Minibinder variants against beta-hydroxyacyl-ACP dehydratase

The target is beta-hydroxyacyl-ACP dehydratase from Pseudomonadota.

Target sequence: MAETSRVIGFTELKERYLPQRYPLLLLDRVTGFAAGEWIEAIKAVTGNSPDLVGHFPERAILPGSAMMQSFAQLGIVFFKVTNGALADNELTVVTSFKIRLMAPVIPGEIMRLRLAARRFSPTVGVFRGDAEVDGRKVAAVTLTIAKTRLSTYADIPW

Starting binder: SREAYEMSESLVQEFLIQRDEQGTYDSLEIIVLNEDGNGVLHEVFRATEPTAEIEARVEAAREQLN

Here is the predicted structure of the unmutated complex.
């Protein structure tokens, strides 16, 4: 029998799937997945988000880097629901990112993020994805994520 | 539009940081579309490009929009 999709709420996401913490944790909820195939999540963009500081004083627009980080974090969850926990010395990193930016994302909007695997192995994933707001596509992406060793990040002040 | 470009500039800064620190971030491609669906920016950055050349391309793109 095929497994049904499940929701991963914010607390479980924070405690079991993602190492990032406020203000760098950029997913609110995983809304469904099929292991090895696809994953979906939401991220609400609020007027008090730290991502908007200085971007821009006259009108707030979500930076592209915040959007890329949300996709990268969704890819981390995809790896974990597909392959299980990473070893203690492992993490995932983005190795390539292509983005078509179609519309700005502003405070009060909720992004629906989707990734689907084009190719996936225990060490590398190639994904296509998009972000939508109110049914309108705001970005389309191609993302490559690789597993690497945590020791290369030992000196970074997280 | 300027808004679309300004959304993209943060991506380039993140790419430069990760490339220099990690060596694993190989490429970034950014396409910005206007309201009509036409491309107004298309840039590809490779990890092998010198930082000064990448920064010059970003500055040239910014000046073009001003």
């Amino acid at each position: 029998m095929a497994e049904t999709s499940r929701v991963i709420g914010f607390t479980e996401l924070k405690e079991r799937y993602l190492p990032q913490r406020y203000p760098l944790l950029l997913l609110d909820r995983v809304t469904g997945f099929a292991a090895g195939e696809w994953i979906e999540a939401i991220k609400a963009v609020t007027g008090n988000s730290p991502d908007l500081v200085g971007h821009f004083p006259e009108r707030a627009i979500l930076p592209g880097s915040a959007m890329m980080q949300s996709f990268a974090q969704l890819g981390i969850v995809f790896f974990k629901v597909t392959n299980g926990a990473l070893a203690d010395n492992e993490l995932t990193v983005v190795t390539s990112f292509k983005i078509r930016l179609m519309a700005p994302v502003i405070p009060g909007e909720i992004m629906r993020l989707r990734l689907a695997a084009r190719r996936f192995s225990p060490t590398v994933g190639v994904f296509r994805g998009d972000a939508e707001v109110d049914g309108r596509k705001v970005a389309a992406v191609t993302l490559t994520i690789a597993k690497t060793r945590l020791s290369t990040y030992a000196d970074i002040p997280w | 539009s300027r808004e679309a470009y300004e959304m993209s500039e943060s991506l380039v800064q993140e790419f430069l940081i990760q490339r220099d620190e990690q060596g694993t971030y190989d490429s970034l491609e950014i396409i910005v579309l206007n309201e009509d669906g036409n491309g107004v920016l298309h840039e590809v950055f490779r990890a092998t490009e010198p930082t000064a050349e990448i920064e010059a391309r970003v500055e040239a793109a910014r000046e073009q929009l001003n």

Every structure and every shift in binding described here comes from computation, not measurement.

1. G39E replaces a binder loop glycine that has no stable contact with the target. Computed binding goes up. E39 forms a salt bridge with target R100, which probably explains the gain. This variant becomes the parent, the best design so far and the basis for further edits.

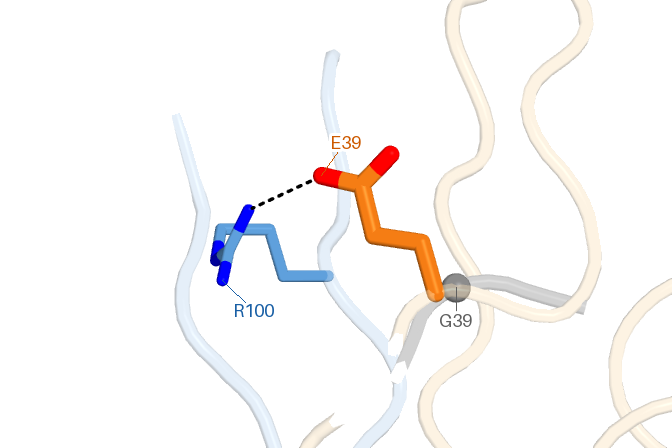
G39E beside target R100, with the old residue in gray, the new one in orange and the target in blue. The close-ups each come from a single predicted structure, whose polar contacts are dashed; the discussion ignores those that don't recur across predictions.

2. E6M, Y25I, S27K and L33E come together. Helix residue E6 touches target H55, F56 and R59, and loop residue Y25 lies across target V94 to F97. In the binder's first strand, S27 pairs its backbone with target T95 and F97, while L33 pairs with target L101 and rests against M102. Computed binding drops sharply. The variant has no reliably placed binding mode, and no single edit can be blamed. The parent stays.

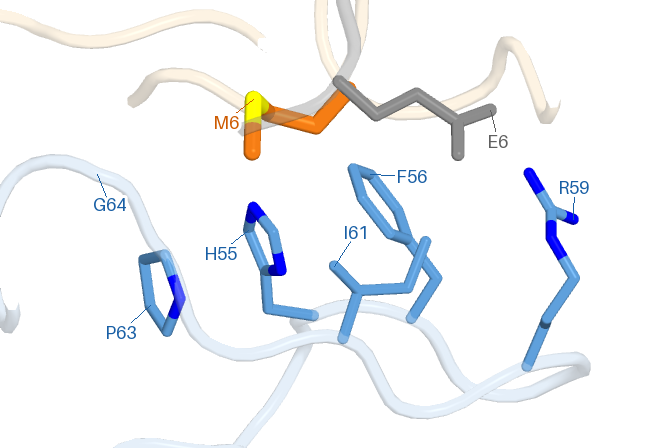
E6M overlaid on the parent's pose, near target H55, F56 and R59.

3. Y25S removes the ring covering target V94 to F97, and L28Y enlarges a strand residue resting on target F97. The pair underperforms by a wide margin in silico and is dropped. S25 only grazes target V94 and T95, Y28 still meets F97, and the binder's helix loses contact with target I61 and M67. Lost loop packing, crowding at position 28 or both may be responsible.

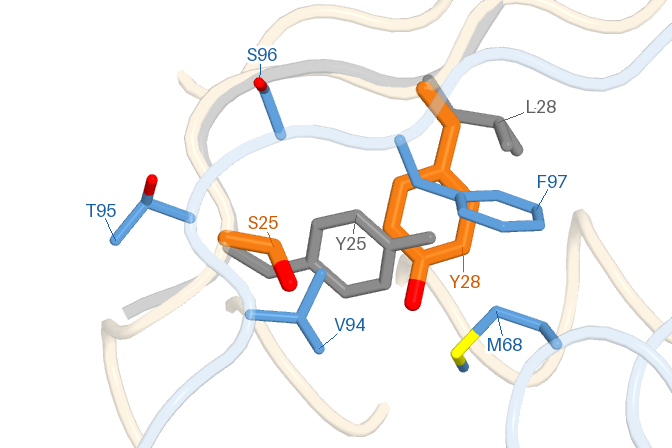
Y25S and L28Y with target M68 and V94 to F97.

4. I31M and L33G alter strand residues whose side chains lie against target R100 and M102, respectively. Computed binding goes down, so neither is kept. The backbone hydrogen bonds survive and M31 also reaches target K98, but G33 loses M102. Glycine's flexibility and missing side chain are plausible causes, though the edits are not tested separately.

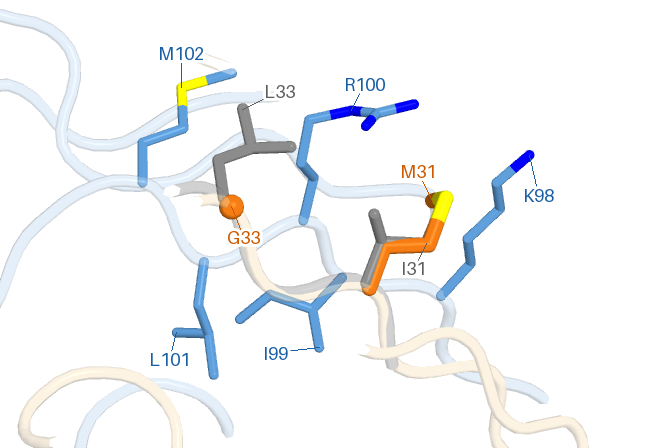
I31M and L33G along target K98 to M102.

5. A4L enlarges a helix residue that just brushes target L101, while L33I reshapes the side chain on target M102. The variant outperforms the parent in silico and replaces it. L4 spreads over target L101 to P104 and I33 adds contact with R100, although binder M7 and V32 lose some packing. Covering more nonpolar surface seems the likeliest benefit.

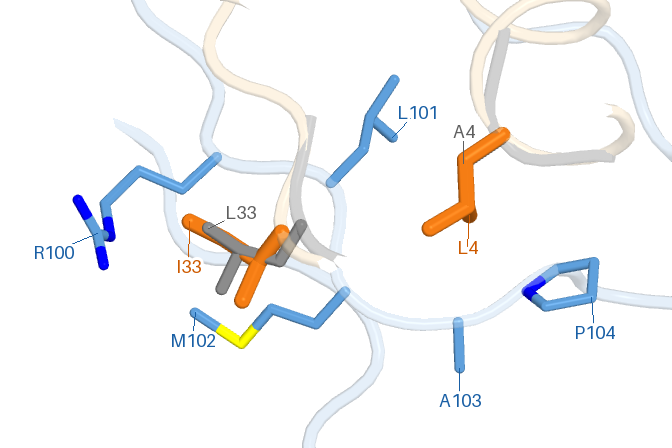
A4L and L33I along target R100 to P104.

6. Y25I, now alone, puts a branched aliphatic side chain in place of the ring on target V94 to F97. Computed binding falls steeply, and the edit is not kept. No dependable bound structure emerges, which suggests that this parent relies on the tyrosine's broad contact.

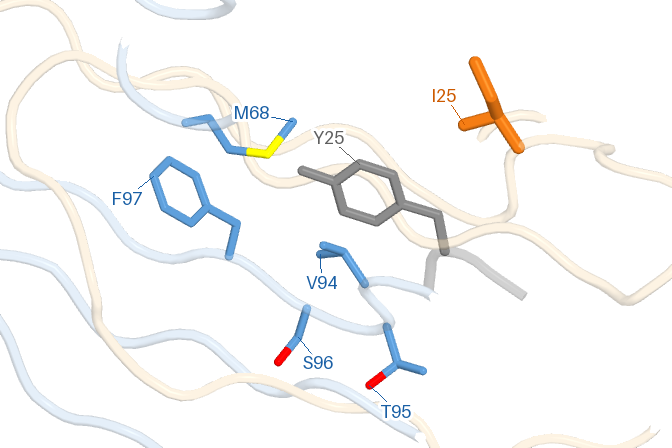
Y25I overlaid on the parent's pose, near target M68 and V94 to F97.

7. L11R changes a helix residue nestled against target G64, M68 and F97. E29H changes a strand residue that pairs with target F97 and I99 and touches K98. The variant greatly underperforms in silico and is set aside. Its placement is uncertain; burying arginine's charge in a nonpolar patch could be costly, but E29H may also contribute.

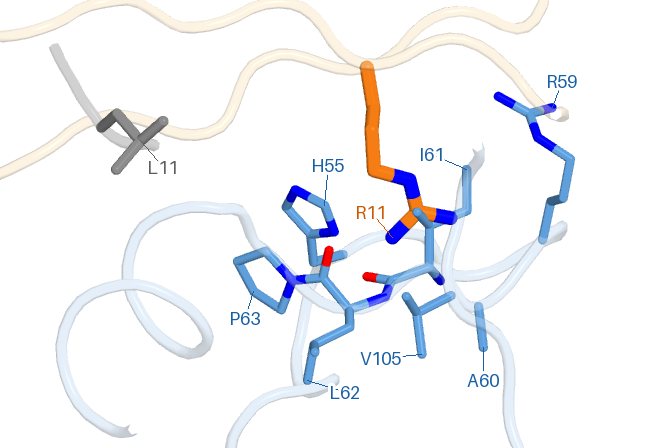
L11R overlaid on the parent's pose, with target H55, R59 to P63 and V105.

8. I33L restores leucine at a position touching target R100 and M102. Computed binding is essentially unchanged, and the parent keeps I33. Leucine makes the same contacts, including the backbone bond to target L101. This points to A4L as the source of the gain in trial 5.

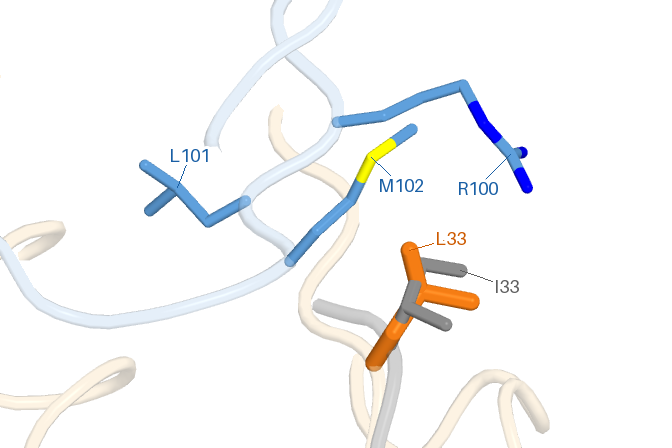
I33L beside target R100, L101 and M102.

9. S8Y replaces a helix serine that skims target L101, and Y25I again removes the ring from target V94 to F97. Computed binding goes up sharply, and both edits carry forward. Y8 still hardly meets L101, and I25 covers only V94 and T95. Elsewhere, binder L11 gains target I99 and L101, binder R2 gains target F56, and binder L4 loses target L101 to A103. Only S8Y separates this variant from trial 6, so it makes the difference when I25 is present. Its own contacts do not explain why, though the helix may settle differently.

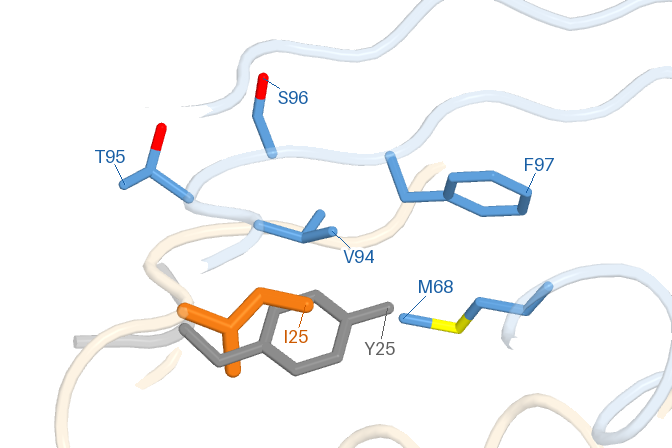
Y25I with target M68 and V94 to F97.

10. Q18M alters a helix residue at the fringe of target M68 and V94, and S27K alters one paired with target T95 and F97. The variant performs about as well as the parent in silico and is not adopted. M18 now rests on M68 and V94, with no evident net benefit. K27 keeps the backbone bonds, which probably explains why it is tolerated.

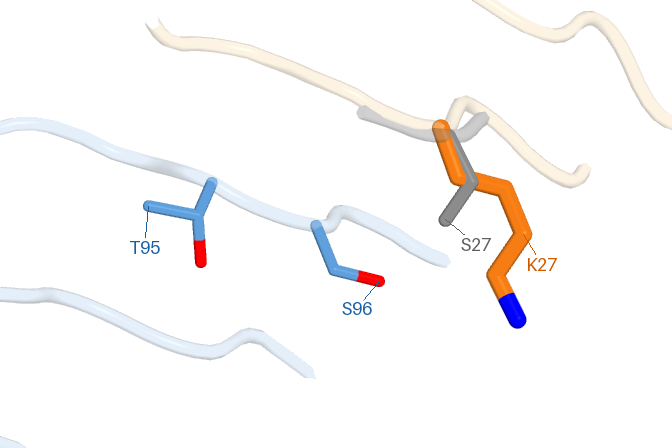
S27K beside target T95 and S96.

11. Q18M is tried again near target M68 and V94, this time with I33E, where isoleucine touches target R100 to M102. Computed binding holds level, and the parent stays. M18 meets V94, while E33 keeps its backbone bond and adds a salt bridge to R100. That bridge may add little because binder E39 already pairs with this arginine, and binder S27 also loses its bond to target T95.

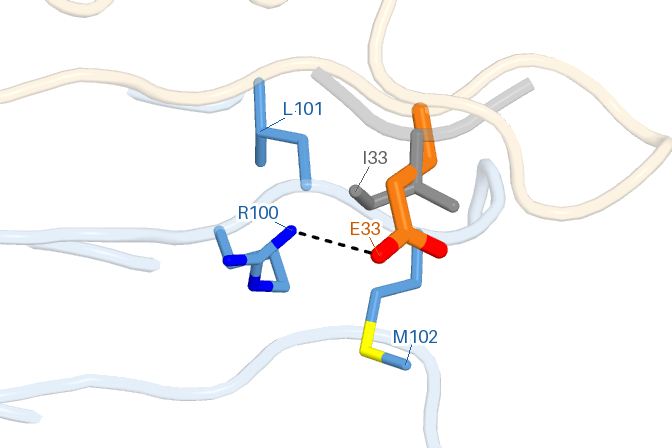
I33E beside target R100, L101 and M102.

12. E6I and E29S remove two acidic side chains: E6 leans on target F56, and E29 forms a salt bridge with target K98. Computed binding goes far down, and both edits are discarded. With no trustworthy complex to inspect, loss of the K98 bridge is a reasonable guess, but an effect of I6 cannot be excluded.

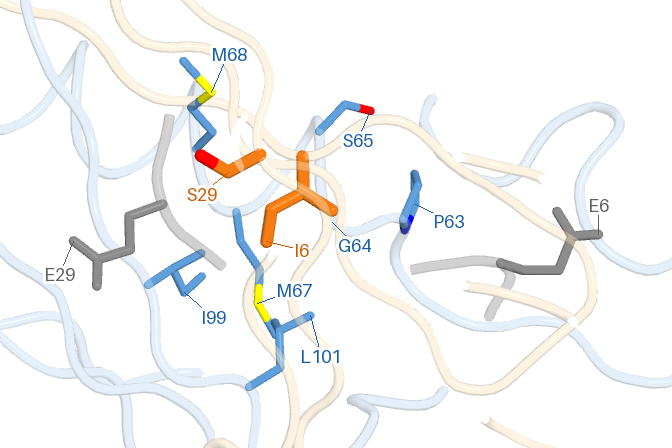
E6I and E29S overlaid on the parent's pose, with target P63 to S65, M67, M68, I99 and L101.

13. L28Y, on its own, replaces the leucine against target F97. In silico it underperforms heavily, so L28 remains. The binder cannot be placed with confidence, perhaps because the larger, more polar ring fits poorly. This edit could therefore also have contributed to the loss in trial 3.

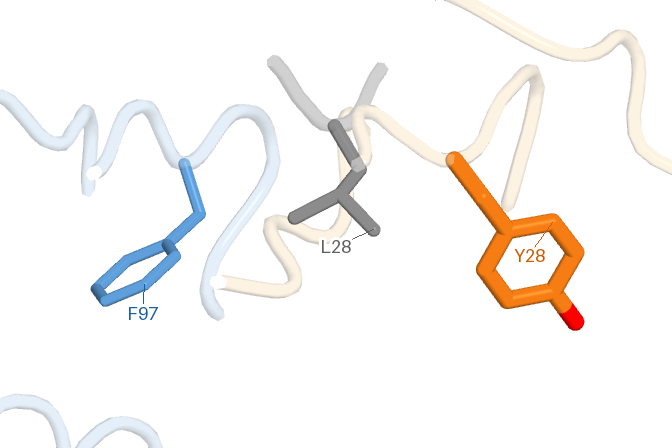
L28Y overlaid on the parent's pose, beside target F97.

14. R2K changes a helix residue that touches target F56 and sits near the like charge of target R59. Computed binding scarcely moves, and R2 is retained. K2 loses F56 and only brushes R59, so the F56 contact appears dispensable at this position.

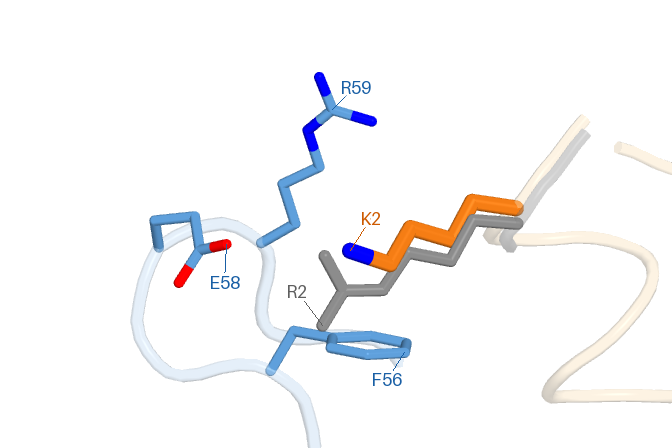
R2K near target F56, E58 and R59.

15. R2H, Y8V, I17R and I33L are combined. In the parent, R2 lies by target F56 and R59, Y8 grazes target L101, helix residue I17 has no lasting contact, and I33 touches target R100 to M102. The variant outperforms in silico and becomes the parent. H2, V8 and R17 make only glancing contact with target F56, L101 and Q69, respectively, while L33 keeps R100 and M102. Binder L4, M7 and V32 gain packing as L11, T24 and S27 lose contacts. Less repulsion near R59 may help, but no edit can be singled out.

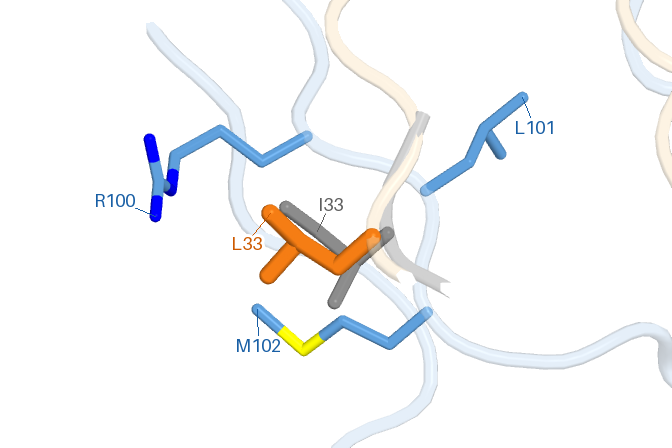
I33L with target R100, L101 and M102.

16. S27I changes the strand residue paired with target F97, and E39W replaces the salt bridge partner of target R100. Computed binding goes down, and the parent stands. I27 keeps its backbone bond and adds contact with target S96, but W39 finds no stable partner. The lost bridge is the likely cause, in line with trial 1.

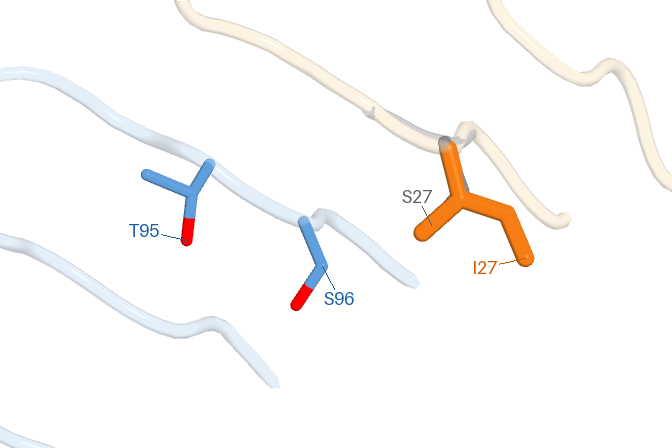
S27I beside target T95 and S96.

The best design is the variant from trial 15, which far outperforms the start in silico and differs from it by R2H, A4L, S8V, I17R, Y25I and G39E.

Final binder: SHELYEMVESLVQEFLRQRDEQGTIDSLEIIVLNEDGNEVLHEVFRATEPTAEIEARVEAAREQLN

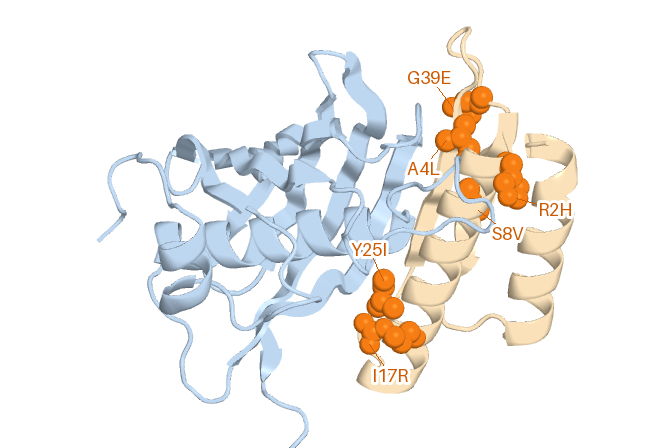
The final complex, with the target in pale blue, the binder in pale orange and side chains that differ from the start as orange spheres.

The predictions favor a binder whose residues 26 to 33 pair backbone to backbone with the target strand from T95 to L101. Aliphatic side chains suit binder positions 28, 30, 31 and 32, which lie against target F97, I99, R100 and L101. Position 33 accepts leucine, isoleucine or glutamate. Glutamates at binder positions 29 and 39 complement target K98 and R100, with the clearest evidence for E39.

On the helix, the favored design uses nonpolar L4, M7 and L11 to cover target G64, M67, M68, L101, A103 and P104. Polar binder residues S10 and E14 hydrogen bond to the target's G64 and S65 backbone and to Q69, though neither is varied. Binder position 25 depends on context: isoleucine fares poorly alongside S8 but well in designs with Y8 or V8, so these positions are best judged together.

The predictions argue against tyrosine at binder position 28. They also caution against L11R, Y25S, L33G and replacing E6, E29 or E39, although those losses all come from combined edits.